# Mutating a minibinder against a DUF402 domain-containing protein

The target is a DUF402 domain-containing protein from Dermacoccaceae.

Target sequence: MDSAQPDAQTPIGTPVHLDFRKYDGSEHWQEHYSLLGVDDFGVWLGMEAGTPFARPGMSVVARTNTVRLLPPGARWAACFNAPDPGRLLKAHIYVDITTPVQWSHDAEGFHARMVDVDLDVVERFSGELFIDDEDEFADHTVEFGYPADLVEATEAAARDVLAAVRERRPPFDGTGDSWLTRIRP

Starting binder, the first parent: SREEKIKRLRELLAESDRLVDENAPKEAKQAVHSQFVEIAKEFGITGLNPRYNEKSLPNRQSALETVEHQ

Structure prediction before any mutation:
């Protein structure tokens, strides 16, 4: 079923739905992007400022243009945000630590399902870099009963992404920002 | 009243933004966040994370905008 993911022949603008789940299978954030392209880093997606997205009990809108990267087989999904004129969105790079994406394809487009495993790597426009939600990860480890190998993989992925951002390793070397210009106005 | 509660939501968001800019302790940011979450529930906004985190400011701004358009 993995053949159900976007590739170099998939039309730009094809809808891509990111279906984040909690570990127990319950719904988390539901985000809707347009395909920007596919390269060696993975699947590149765009969301325009003003686009609505939601989770149970809450709807929000994108504050700025956002690029999402889904690398093949990775335990993370990155956002690269355009600057927020209102300065409420502080994060330039926001990386969710997840299970690997499960892709599917239907008449409405592509669906990328993954479990959000709480930890996030954040670099603010100020340059401040940190791991967010460690206390939530600790609580959910007990509440959801995360198996030890999931905990270890999640922590390792968070540390590895943190190091990659700190060291400006591709795609955290400005590559993500270069894709922002491809989001249609 | 509705108007007083919306004014309070605006004040809490502004206070939280100042606390972030001042690099205040997490406990202070959490206390302001918790007050916002409780008032937002009265308007049917039940999906805000009760734990303060990096997304709290932009998500609360969206919540306030939703309430203001009701």
């Amino acid at each position: 079923m993995d053949s159900a993911q976007p590739d170099a022949q998939t039309p730009i603008g094809t809808p891509v739905h990111l279906d984040f789940r909690k570990y127990d299978g319950s719904e988390h954030w539901q985000e809707h992007y347009s395909l920007l392209g596919v390269d060696d880093f993975g699947v590149w997606l765009g969301m325009e400022a003003g686009t609505p997205f939601a989770r149970p009990g809450m709807s929000v809108v994108a504050r700025t243009n956002t690029v999402r990267l889904l690398p093949p087989g990775a335990r993370w999904a990155a956002c690269f945000n355009a600057p927020d004129p209102g300065r409420l969105l502080k994060a330039h790079i926001y990386v969710d630590i997840t299970t690997p994406v499960q892709w599917s394809h239907d008449a409405e487009g592509f669906h990328a399902r993954m479990v959000d495993v709480d930890l996030d790597v954040v670099e603010r426009f100020s340059g401040e870099l940190f791991i967010d939600d460690e206390d939530e990860f600790a609580d959910h480890t007990v509440e959801f009963g995360y198996p030890a190998d999931l905990v270890e993989a999640t922590e390792a992925a968070a540390r590895d992404v943190l190091a990659a951002v700190r060291e400006r390793r591709p795609p955290f070397d400005g590559t993500g920002d270069s894709w922002l210009t491809r989001i249609r106005p | 009243s509705r108007e007083e509660k919306i004014k309070r939501l605006r004040e809490l968001l502004a206070e939280s933004d100042r606390l972030v800019d001042e690099n205040a302790p997490k406990e202070a940011k959490q206390a302001v966040h918790s007050q916002f979450v409780e008032i937002a529930k009265e308007f049917g906004i039940t999906g805000l994370n009760p734990r303060y985190n990096e997304k709290s400011l932009p998500n609360r701004q969206s919540a306030l905008e939703t309430v203001e358009h009701q």

All structures and binding outcomes here are computed predictions, not measurements.

## 1. D21E

With D21E, the binder is predicted to bind about as well as before. D21, in helix 1, forms a salt bridge with target K90, whereas the longer glutamate makes no stable contact. This bridge appears dispensable.

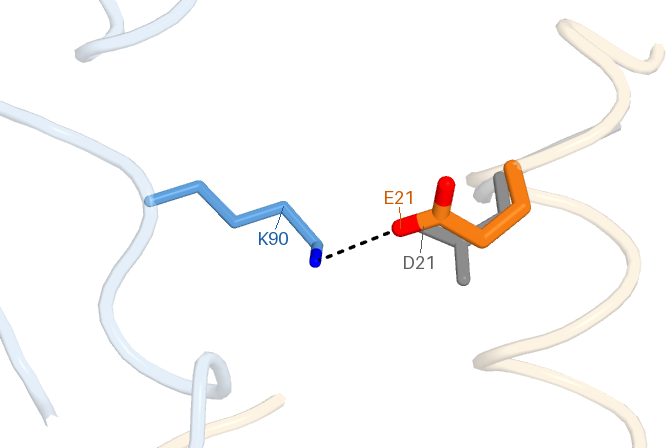
D21E near target K90, with the old side chain gray, the new one orange and target residues blue. Throughout, dashed lines are the polar contacts of just the one model drawn; some don't hold up in repeat predictions, and the text doesn't count them.

## 2. G47P

Compared with the parent, the G47P binder shows a large loss of predicted affinity. Loop residue G47 hydrogen bonds through its backbone to target R55 and G57. Proline packs against target G57 and M58 but loses both bonds, and binder T46 loses its backbone bond to G57 too. Proline's constrained ring and missing amide hydrogen probably disrupt this pairing.

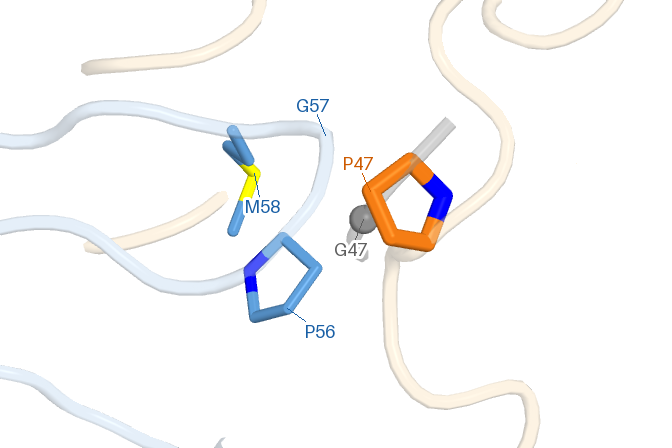
G47P with target P56, G57 and M58.

## 3. E54D

For E54D, modelled binding deteriorates sharply. E54, in helix 3, packs against target Y94, V122 and R124, forms a salt bridge with R124 and has a backbone hydrogen bond to D132. Aspartate keeps both polar interactions but packs only against V122 and F130. Charge alone seems insufficient without glutamate's reach.

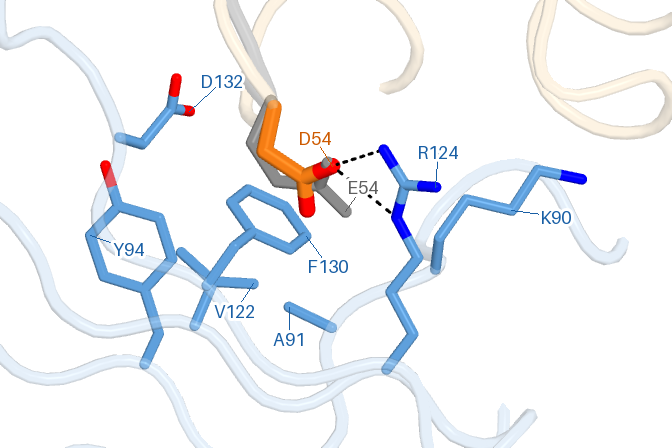
E54D with target Y94, V122, R124, F130 and D132.

## 4. E54D and L57D

Computationally, the binder carrying E54D and L57D binds far less favorably than the parent. L57, also in helix 3, originally grazes target L88 and K90. The binder now sits in a different pose, where neither aspartate holds a contact. Because E54D is already damaging alone, the share due to L57D is unclear.

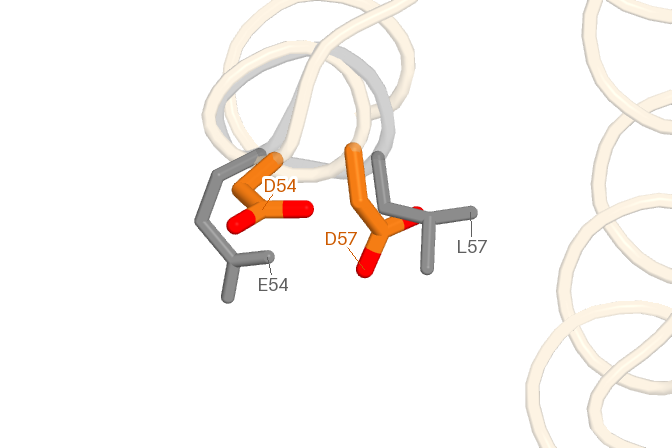
E54D and L57D, with the old binder laid onto the new pose and no target residue close enough to draw.

## 5. D17E and I45T

The binder with D17E and I45T is expected to match the parent. In helix 1, position 17 trades a salt bridge with target K90 for packing on target L88. Loop position 45 only brushes target G57, whether isoleucine or threonine.

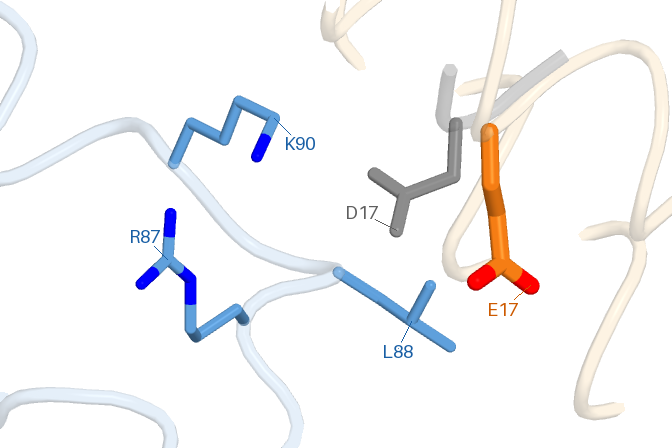
D17E with target R87, L88 and K90.

## 6. R51Y

With R51Y, predicted binding is up, and this design becomes the parent. Loop residue R51 packs on target E136 and forms a salt bridge with D139. Tyrosine lies against D135, E136 and D139 and hydrogen bonds to D139. Its ring plausibly covers this acidic helix better while its hydroxyl keeps a polar link. The gain comes despite binder D17 losing its bridge to target K90 and binder P58 its packing on target L89.

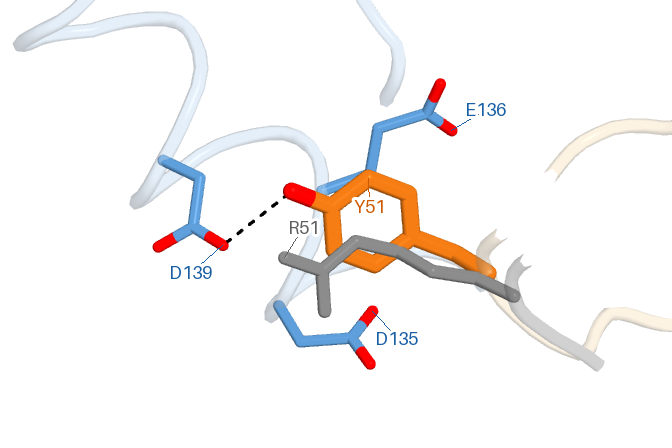
R51Y with target D135, E136 and D139.

## 7. E54F and N59S

With E54F and N59S, the binder is predicted to bind worse. F54 packs widely, on target K90, A91, V122, R124 and F130, and retains the backbone bond to D132, but cannot form the R124 salt bridge. Further along helix 3, N59 packs on target M58, whereas serine makes only glancing contacts. Either mutation could be responsible, and neither is kept.

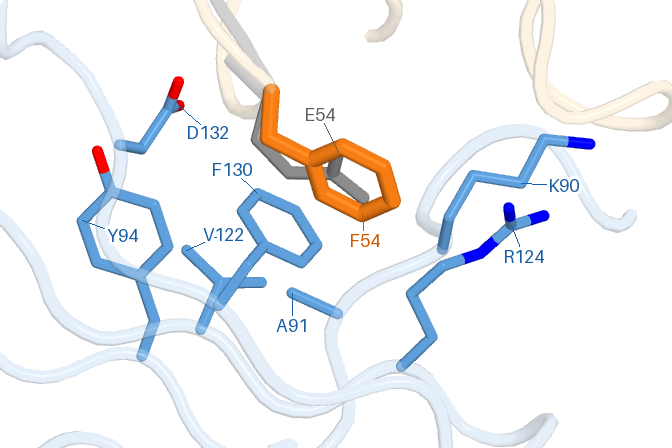
E54F with target K90, A91, V122, R124 and F130.

## 8. N59Y

Relative to the parent, the N59Y binder shows essentially no change in computed affinity. Tyrosine exchanges asparagine's contact with target M58 for packing on target W29, F53 and V60. An aromatic ring suits this hydrophobic patch chemically, but the contacts do not explain why no gain follows. The parent retains N59.

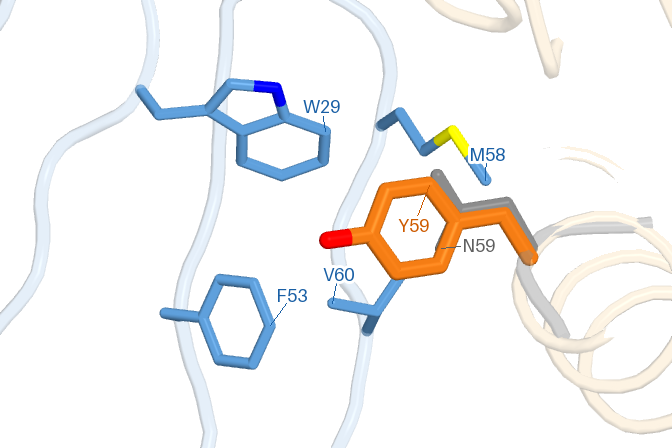
N59Y with target W29, F53, M58 and V60.

## 9. K55M and N59Y

For K55M with N59Y, modelled binding improves, and both mutations join R51Y in the parent. In helix 3, K55 packs on target Y94, while methionine reaches both Y94 and L89. Y59 covers target W29, F53, M58 and V60, and binder P58 regains target L89.

Since N59Y alone is neutral, K55M makes the difference in this background, probably by placing a flexible, uncharged chain against a hydrophobic surface. Whether it needs Y59 is untested.

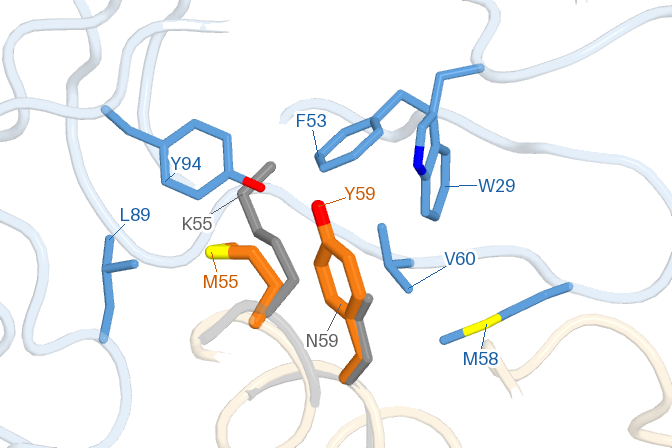
N59Y and K55M with target W29, F53, M58, V60, L89 and Y94.

## 10. M55F

Computationally, the M55F binder compares very poorly with the parent. Phenylalanine touches the same target residues as methionine, L89 and Y94. Elsewhere, binder L57 loses its packing on target K90, and binder K29 approaches the like-charged target R124. The rigid ring may fit poorly and shift the binder.

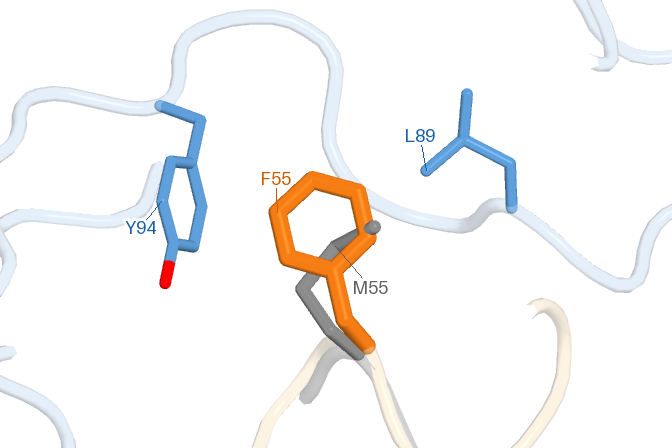
M55F with target L89 and Y94.

## 11. A31K

The A31K binder is predicted to match the parent. Position 31, in helix 2, has no lasting target contact as alanine or lysine, so the added charge finds no partner.

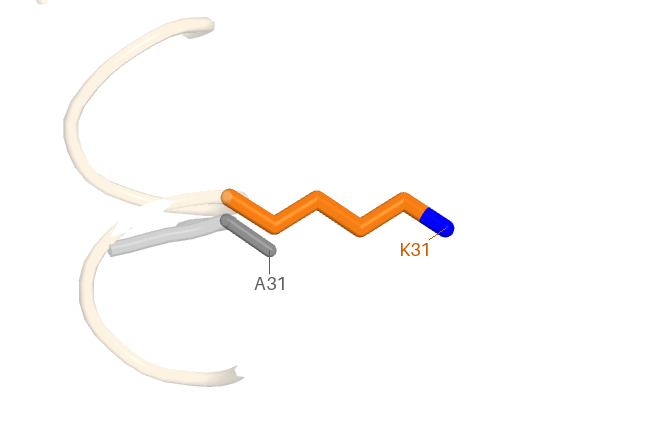
A31K, with no target residue close enough to draw.

## 12. A28E

With A28E, predicted binding is flat. This helix 2 position also stays clear of the target before and after mutation, which probably explains its tolerance.

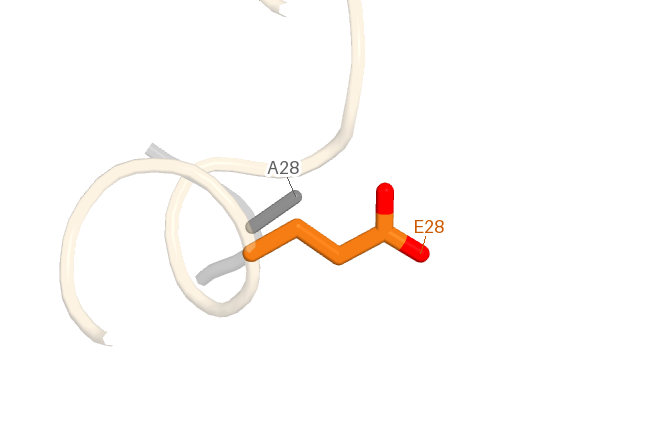
A28E, with no target residue close enough to draw.

## 13. E54R

With E54R, the binder is expected to bind much worse. Arginine packs on target V122, R124 and F130 and keeps the backbone bond to D132, but replaces the R124 salt bridge with a positive charge beside another. Binder K29 also nears R124, and restored bridges from binder D17 and D21 to target K90 do not compensate. Together with the aspartate and phenylalanine variants, this suggests that position 54 needs both length and negative charge.

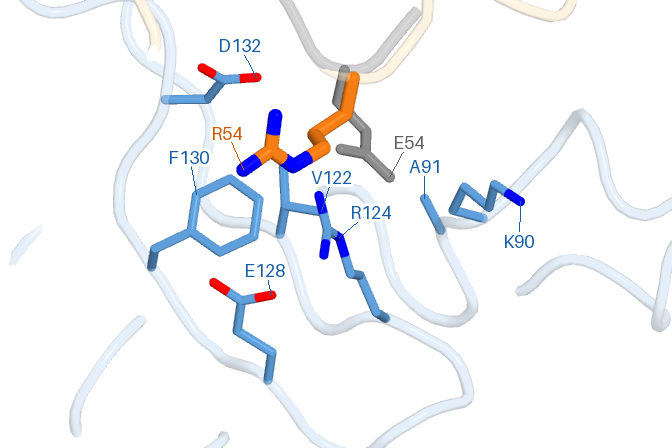
E54R with target V122, R124, F130 and D132.

## 14. N49Y

Against the parent, the N49Y binder shows a loss of predicted affinity. Loop residue N49 hydrogen bonds to target E136. Tyrosine preserves a bond to E136 and adds packing on it and on target R55, while binder L57 loses its contact with target K90. The local contacts do not explain the decline, though the ring's bulk may contribute.

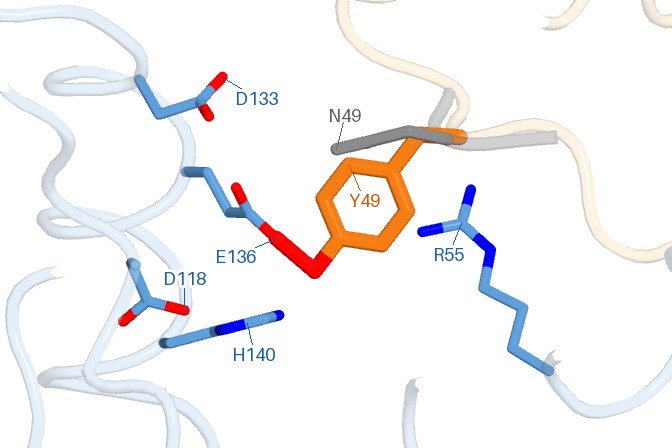
N49Y with target R55, D133 and E136.

## 15. D17N and V20T

For D17N with V20T, modelled binding stays about the same. D17 has no stable contact in this parent, whereas asparagine packs on target L88 and hydrogen bonds to target K90. T20 packs on K90, which valine only skims, and binder D21 regains its bridge. Helix 1 contacts again seem to matter little, and neither mutation is retained.

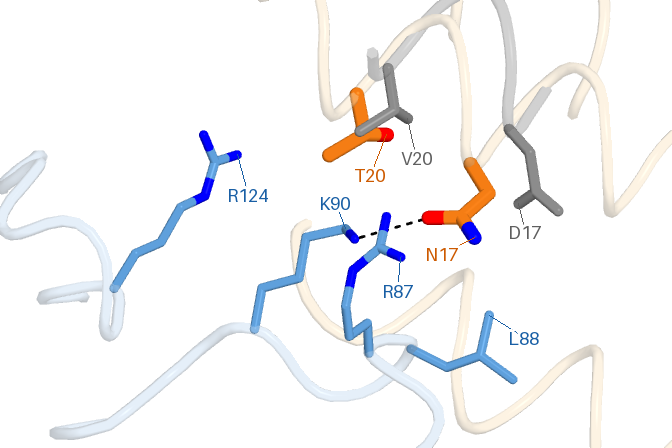
D17N and V20T with target R87, L88, K90 and R124.

## 16. N49I

Computationally, the N49I binder binds less favorably than the parent. Isoleucine cannot keep the hydrogen bond to target E136 and makes only marginal contact with E136 and R55. Binder L57 again loses target K90. As tyrosine also fares worse despite keeping a bond, the site seems to prefer a side chain that is both compact and polar.

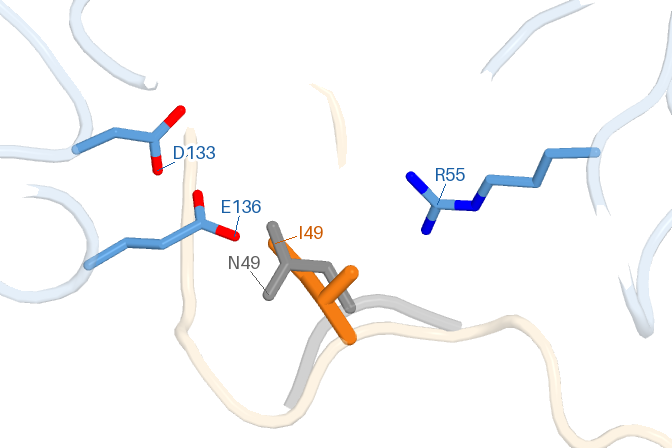
N49I with target R55, D133 and E136.

## What the predictions favor

The best design carries R51Y, K55M and N59Y. It is predicted to bind better than the starting binder, with a confidently modelled interface.

Final sequence: SREEKIKRLRELLAESDRLVDENAPKEAKQAVHSQFVEIAKEFGITGLNPYYNEMSLPYRQSALETVEHQ

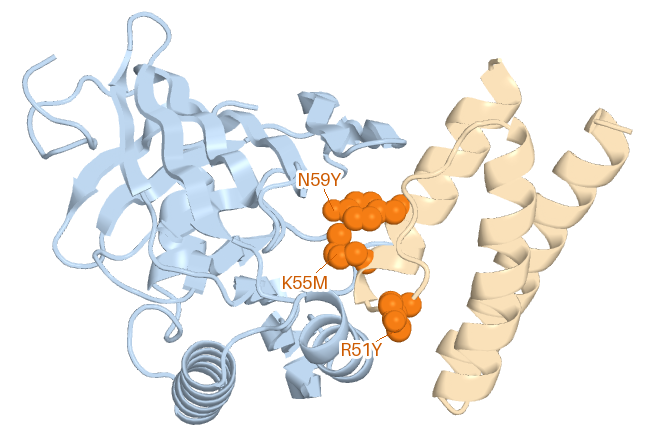
The final complex, with the target pale blue, the binder pale orange and side chains that differ from the start as orange spheres.

In the binder's loop, the predictions favor glycine at 47, which with T46 pairs with the backbone of target G57. The target's acidic helix suits a compact polar asparagine at 49, bonded to E136, and a tyrosine at 51, lying across D135, E136 and D139. Binder K26 and N53 also contact target D135 and D133, though neither is varied here.

In helix 3, the predictions favor glutamate at 54 against target R124 and flexible methionine at 55 against target L89 and Y94. Tyrosine at 59 fits over target W29, F53, M58 and V60, but brings no gain alone. The tested changes in helices 1 and 2 have little effect.

The changes to avoid are proline at 47, bulky or hydrophobic residues at 49, phenylalanine at 55, and any shortening or loss of the acidic side chain at 54.